The target was an SH3 domain-containing protein from Hyphomicrobiales. Its site was a face of beta strands with neighboring loops and the C-terminal tail.

Target sequence: MKTRMVWLGVLIASPLFSHTAQAACREPQTGTNAAPLFSPPLAMVVTGAGRLPFYTAPDSHCAMKAVFVIPNDQLIAYAQTNSGWASVMYTNPKTGKDISGWVKAARLKTSGTMGPQQ

Starting nanobody: EVQLVESGGGLVQAGGSLRLFCAASGFTFSGAIVAWLRQAPGKRREWVAMISPSGRARYADSVKDRFTISRDNAKNTVSLQMNSLKPEDTAIYFCAAIDLAKGLYNLNYDHWGQGTQVTVSS

Here is the predicted structure of the unmutated complex.
């Protein structure tokens, strides 16, 4: 009777949690009512104090390790969710390398647009 | 002296395609943000598309899914593939560049082409 301890049941439960974690950090489709586009894209400056981390998705659990900008850094913003996240690009002015991701929009202030207003 | 030169404009029927090119001399696109803008008769100049140094592209809603911007850093060119053209796409198309060493603070593109005419007949 005790040799029937169903260790097989524990293994079956493992697949479900992987699916949930993947969905939590999936980048949303922009240009929707939930994440409307800026047209044209915005020039923005980082405000406040301290590092502003980048995220792979608009979710606080999706931080990119050691990827951040600092106050007065300049970003191009493409979209913003209704929940206060901005889809942005940072371009290093010295090297020309760019980094894309999501940041908290409350730490950003518009400094211009990347073209004439529509 | 920096020059941006657009080419590939012309007359095309509605539903047709054109490919625009922008070639730079005296300036290297590889560290620049490059954009296409257009101005229709009697209208303000409007942003159409942009491409980052790493090749990330963004589009105005009016051209999304019909136009594709791309860059060829080896040839120092940027192109705009325009498909499913409509009469409302009729405009002078301008190539413009932002020198990232000068920052991103304003709407001032540092370099502009002279423009190329695109005319879409019904």
């Amino acid at each position: 009777m005790k040799t029937r301890m169903v260790w097989l049941g524990v293994l079956i439960a493992s697949p479900l949690f992987s699916h949930t974690a993947q969905a939590a950090c999936r980048e949303p489709q922009t240009g929707t009512n939930a994440a409307p586009l800026f047209s044209p894209p915005l020039a923005m400056v980082v405000t406040g104090a301290g590092r502003l981390p980048f995220y792979t998705a608009p979710d606080s659990h999706c931080a990119m390790k050691a990827v951040f900008v600092i106050p007065n850094d300049q970003l191009i913003a493409y979209a913003q969710t209704n929940s206060g996240w901005a889809s942005v690009m940072y371009t290093n002015p010295k090297t020309g390398k760019d980094i894309s991701g999501w940041v908290k929009a409350a730490r950003l202030k518009t400094s211009g647009t990347m073209g004439p207003q529509q | 002296e920096v020059q941006l030169v657009e080419s590939g404009g012309g007359l095309v029927q509605a539903g047709g395609s054109l490919r625009l090119f922008c070639a730079a001399s005296g300036f290297t696109f590889s560290g620049a943000i490059v954009a296409w803008l257009r101005q229709a008769p009697g209208k303000r100049r409007e942003w159409v598309a942009m491409i980052s140094p790493s090749g990330r592209a963004r589009y105005a809603d009016s051209v999304k899914d019909r136009f594709t911007i791309s860059r060829d850093n080896a040839k120092n060119t940027v192109s705009l593939q325009m498909n499913s053209l409509k009469p409302e796409d009729t405009a002078i198309y301008f190539c413009a560049a932002i020198d990232l060493a000068k920052g991103l603070y304003n709407l001032n593109y540092d370099h502009w082409g002279q423009g190329t005419q695109v005319t879409v007949s019904s």

Every structure and outcome here was computed, and none was tested at the bench. Numbering is sequential along each chain, with no antibody scheme. All changes were in the binder, each trial being built on and compared with the baseline, the best design so far.

Trial 1 made R56Y in CDR2, where arginine lay against target Ser100 and hydrogen-bonded to it. Predicted engagement of the target persisted essentially unchanged, and the baseline stayed. Tyrosine kept the contact without the bond, suggesting that the bond contributed little.

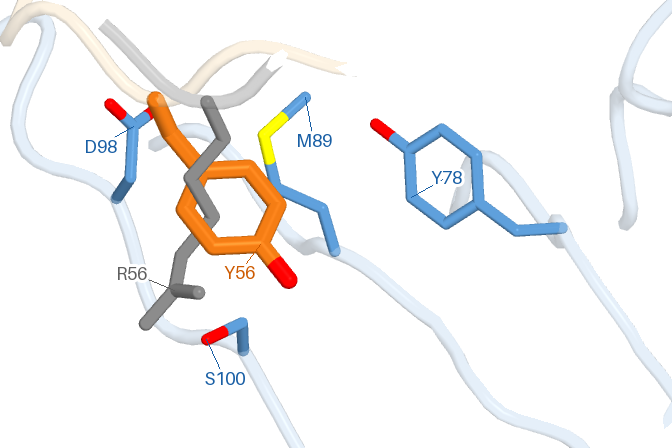
R56Y, with the old side chain gray, the new one orange, and target Tyr78, Met89, Asp98 and Ser100 blue. Each close-up shows one of several predicted models, with close polar atoms joined by dashes; the text goes by what most predictions agree on, which may be fewer bonds.

Trial 2 made R58D, replacing a CDR2 arginine that rested on target Tyr78. Modelling suggested poorer binding. Aspartate hydrogen-bonded to Tyr78, but binder Ser54 lost its backbone bond to target Asp98, so the shorter, oppositely charged residue may have unsettled the loop.

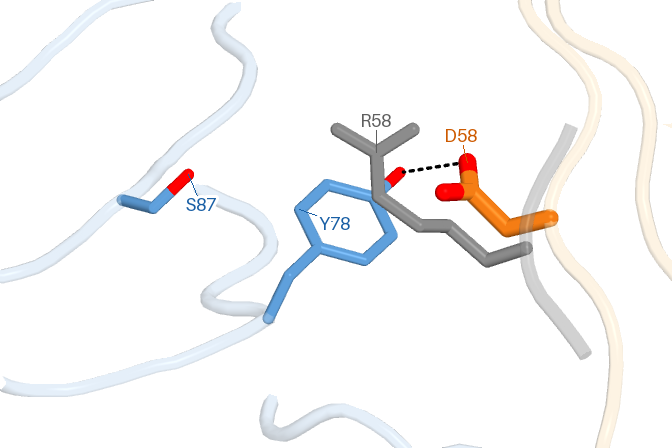
R58D beside target Tyr78 and Ser87.

Trial 3 made I98L/Y105F in CDR3, where Ile98 grazed target Met114 and Tyr105 leaned on target Gln74. Computed binding held steady versus the baseline, and neither change was kept. Leu98 remained peripheral, while Phe105 added target Ala43 and Ile76 without evident benefit.

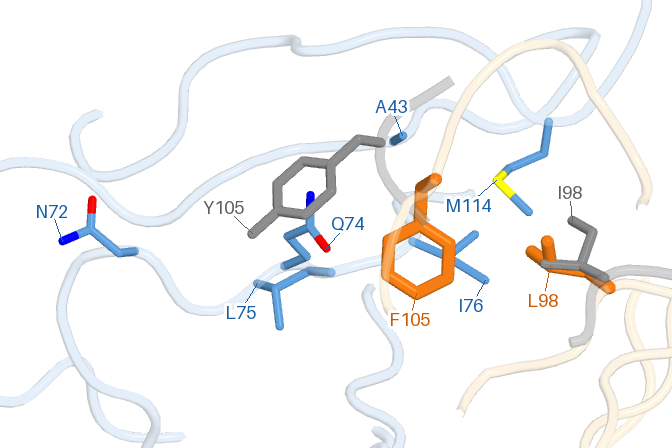
I98L/Y105F with target Ala43, Gln74, Ile76 and Met114.

Trial 4 combined S52R/R58N/Y105W. Ser52 in CDR2 touched target Met89 and hydrogen-bonded to Asp98, while the other two met target Tyr78 and Gln74. The predicted binding verdict was much worse. No reliable pose emerged; arginine may have crowded the serine's space, but no change was isolated.

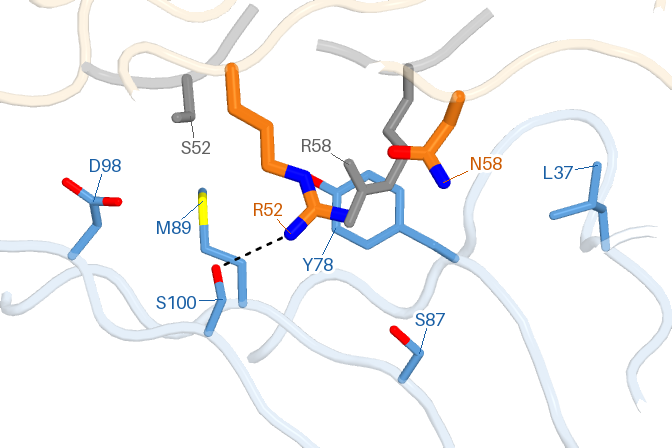
S52R/R58N near target Tyr78, Met89 and Asp98.

Trial 5 paired S54D/L107I. Ser54 hydrogen-bonded to target Asp98, and Leu107 in CDR3 covered target Thr113 and Met114. The expected effect on binding was strongly unfavorable. The binder could not be placed with confidence, so repulsion between the aspartates was only a plausible guess.

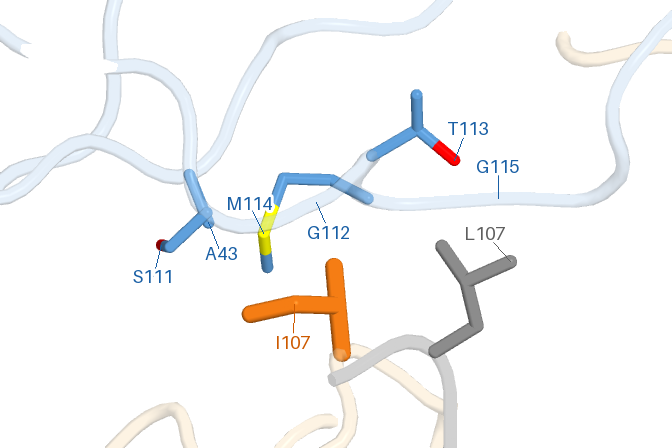
L107I near target Thr113, Met114 and Gly115.

Trial 6 made I98L alone, at the fringe of target Met114. Modelled engagement remained about the same, and isoleucine stayed. Leucine also only brushed Met114, which probably explains the indifference.

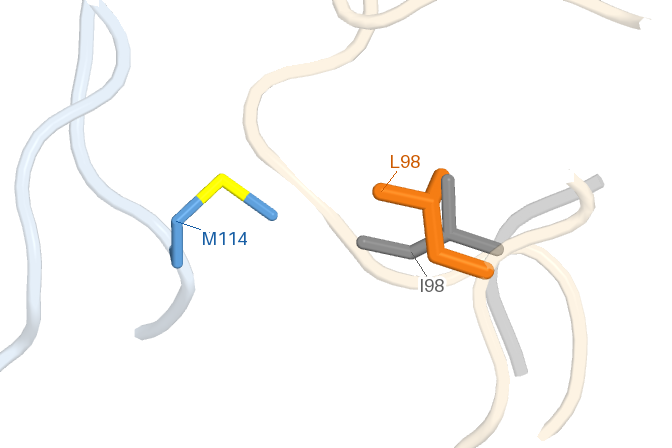
I98L beside target Met114.

Trial 7 made S52G/P53D/S54K. Both serines bonded to target Asp98, and Pro53 skimmed target Thr91, Gly96 and Asp98. The calculation suggested far poorer binding. There was no dependable pose to inspect, though adding glycine while removing proline could have loosened CDR2.

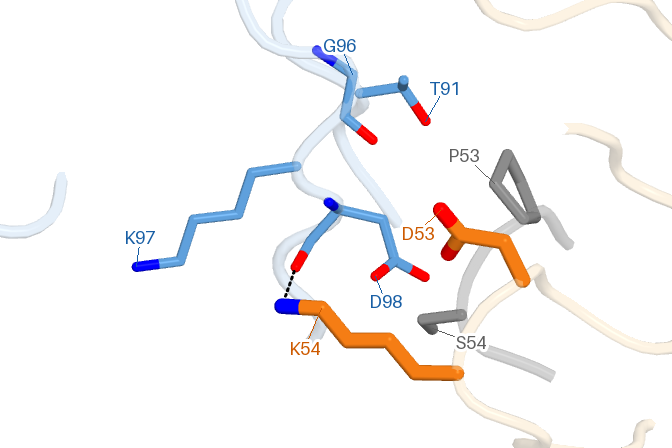
P53D/S54K near target Thr91, Gly96, Lys97 and Asp98.

Trial 8 made S54K/Y105L, replacing the serine bonded to target Asp98 and the tyrosine on target Gln74. Predicted binding improved, and this became the baseline. Lys54 lay along target Gly96 and Lys97, Leu105 scarcely reached Gln74, and framework Arg44 and Arg45 gained hydrogen bonds to target Gln117 and Gln118. A positive charge near Asp98 may have helped, though the two changes could not be separated.

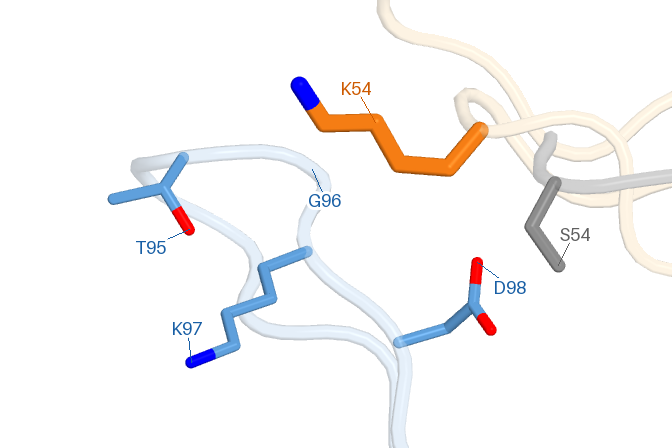
S54K beside target Gly96, Lys97 and Asp98.

Trial 9 combined K54Y/R58I/L100Y. Lys54 touched target Gly96 and Lys97, Arg58 met target Tyr78 and now bonded to Ser100, and Leu100 in CDR3 contacted target Thr91 and Pro93. The computed verdict on binding was far worse. All three replacements found contacts, including a bond from Tyr100 to the target Thr91 backbone, but the binder shifted and its Arg45 released target Gln118. The new residues perhaps fitted only at the wider interface's expense.

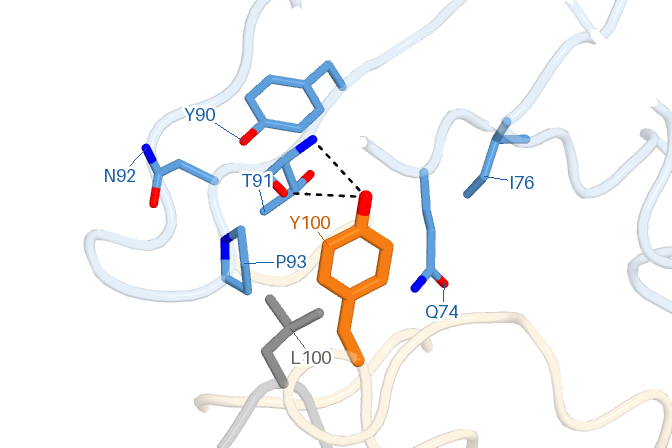
L100Y near target Thr91, Asn92 and Pro93.

Trial 10 isolated R58I, removing the arginine that met target Tyr78 and Ser100. The predicted effect on binding was unfavorable. Isoleucine touched target Pro41 and Tyr78 but could not bond to Ser100. Together with R58D, this suggested that arginine's reach and hydrogen-bond donors mattered.

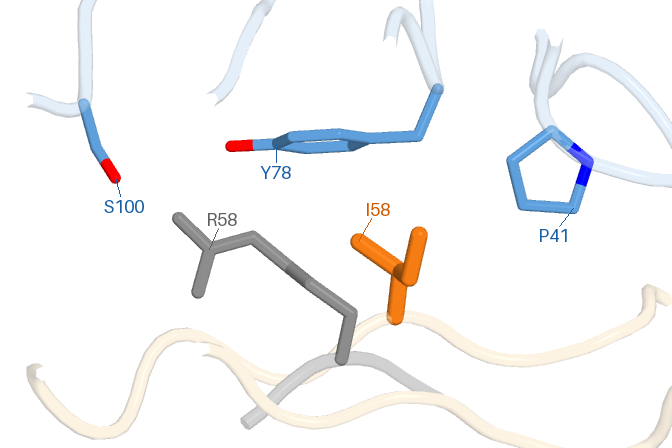
R58I with target Pro41, Tyr78 and Ser100.

Trial 11 made N106T/Y109F in CDR3. Asn106 grazed target Gln74, while Tyr109 sat on target Met114 and bonded to its backbone. Modelled engagement waned. Thr106 had no lasting contact, and Phe109 touched target Met114 and Gly115 without the bond. The missing hydroxyl was a likely but unproven cause.

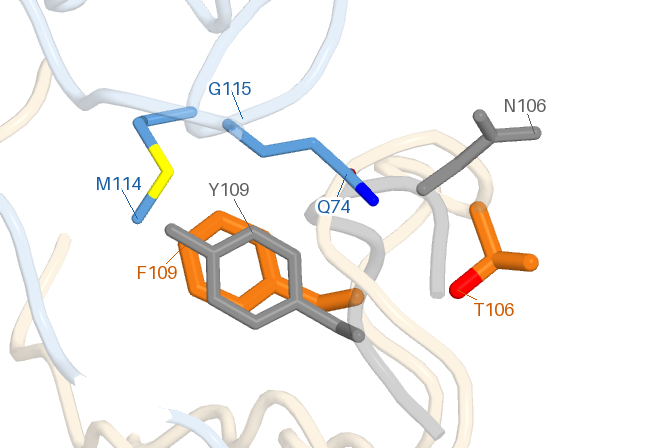
N106T/Y109F with target Gln74, Met114 and Gly115.

Trial 12 made P53L/L104H/L105K. Pro53 now rested on target Thr91 and Gly96, Leu104 had no consistent partner, and Leu105 brushed target Gln74. The prediction pointed to better binding, and all three entered the baseline. Leu53 kept proline's contacts and bonded through its backbone to target Asp98, while the His104 backbone bonded to Gln74. Replacing proline frees a backbone NH, which may have contributed, but the credit belonged to the set.

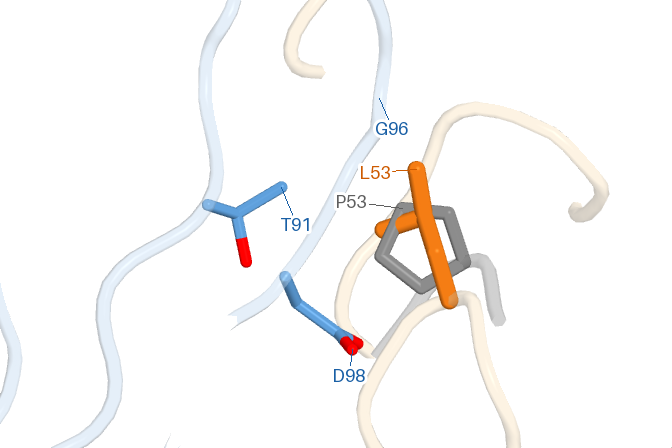
P53L beside target Thr91, Gly96 and Asp98.

Trial 13 made Y109I, replacing the tyrosine that covered and bonded to target Met114. Computed binding deteriorated sharply versus the baseline. Isoleucine touched only target Gly115, and the framework lost contacts with target Gln117 and Gln118. Tyrosine's ring and hydroxyl probably helped secure the tail.

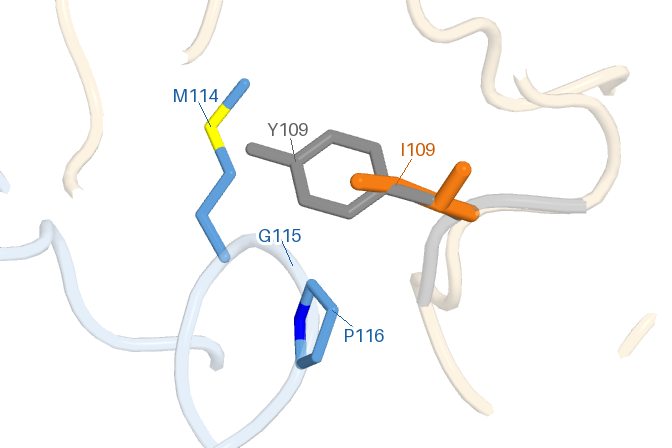
Y109I near target Met114, Gly115 and Pro116.

Trial 14 made G31L in CDR1, where glycine had no stable target contact. The verdict was improved predicted binding, and the change joined the baseline. Leu31 only skimmed target Pro93 and Gly96, too little to explain the gain. The effect may have been indirect, since binder Trp47 reached target Tyr78 and binder Arg58 gained bonds to target Ser87 and the Val88 backbone.

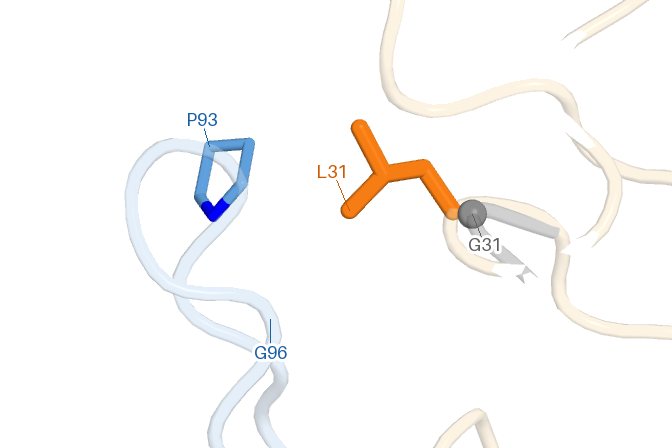
G31L near target Pro93 and Gly96.

Trial 15 paired L53V/L107N. Leu53 touched target Thr91 and Gly96, while Leu107 now lay on target Gln74 and Ile76, its backbone bonded to Gln74. The expected effect on binding was unfavorable. Val53 kept its partners, whereas Asn107 traded Gln74 for a bond to the target Leu75 backbone. A polar residue may have suited the surface around Ile76 less well, although valine could also have contributed.

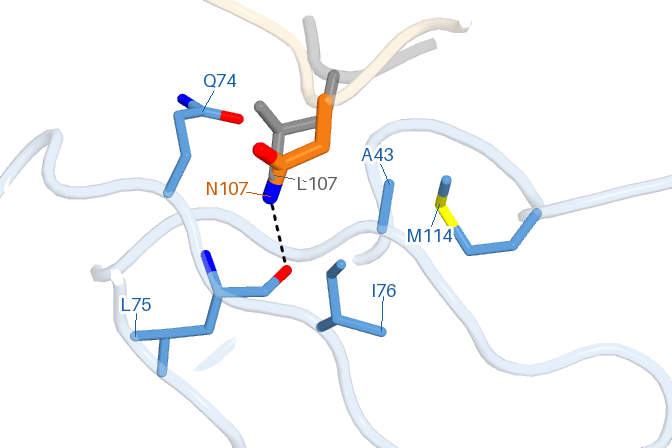
L107N with target Gln74, Leu75 and Ile76.

Trial 16 combined M50W/R58I/L100N. Met50 in CDR2 nestled among target Ile76, Tyr78 and Met114, Arg58 met target Tyr78, Ser87, Val88 and Ser100, and Leu100 touched target Thr91. Predicted engagement fell steeply. No trustworthy pose resulted; R58I had already been unfavorable alone, and tryptophan's bulk may have compounded it.

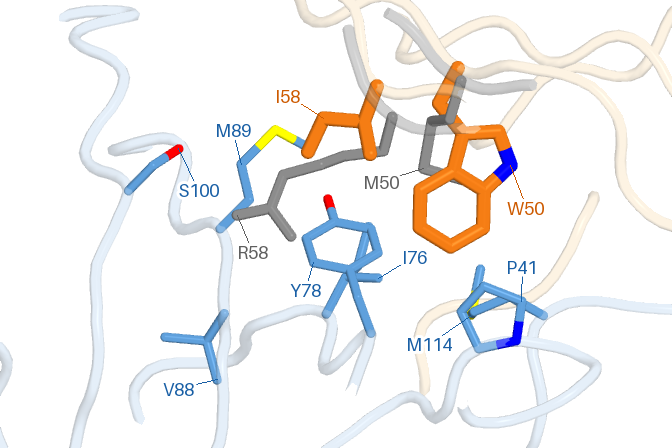
M50W/R58I near target Ile76, Tyr78, Ser100 and Met114.

Trial 17 made S52R/Y109W, replacing the serine at target Met89 and Asp98 and the tyrosine at target Met114. Modelling suggested much poorer binding. The placement was too uncertain to read contacts from, but both changes enlarged residues whose hydrogen bonds probably needed a close fit.

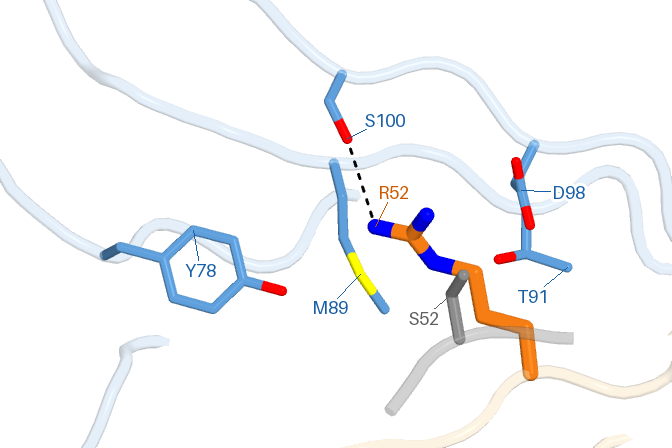
S52R near target Met89, Thr91 and Asp98.

The best design was the trial 14 variant, which differed from the start by G31L/P53L/S54K/L104H/Y105K. It ranked far above the start in predicted binding and had a confidently modelled interface.

Final sequence: EVQLVESGGGLVQAGGSLRLFCAASGFTFSLAIVAWLRQAPGKRREWVAMISLKGRARYADSVKDRFTISRDNAKNTVSLQMNSLKPEDTAIYFCAAIDLAKGHKNLNYDHWGQGTQVTVSS

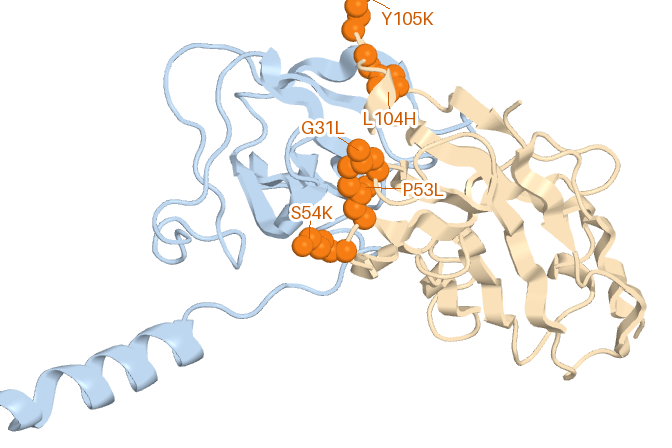
The final complex, with the target pale blue, the binder pale orange and side chains that differ from the start as orange spheres.

For this target, the predictions favored a CDR2 that combined hydrophobic and polar contacts: flexible Met50 against target Ile76, Tyr78 and Met114, small Ser52 and basic Lys54 and Arg56 around target Asp98, and long Arg58 donating hydrogen bonds beside target Tyr78. In CDR3 they favored leucines at 100 and 107, on target Thr91 and Ile76 respectively, backbone bonds to target Gln74, and Tyr109 holding the target's tail alongside framework residues 44 to 46. Leucine was preferred over glycine at binder position 31, while Leu53, Lys54, His104 and Lys105 were supported only in combinations.

Binder positions 56, 98 and 105 tolerated some variation. The predictions argued against acidic or branched hydrophobic replacements for Arg58 and against losing Tyr109. Less certainly, because the evidence came from combined changes, they also disfavored bulk at 50 or 52, acidic residues near target Asp98, and a polar side chain at 107.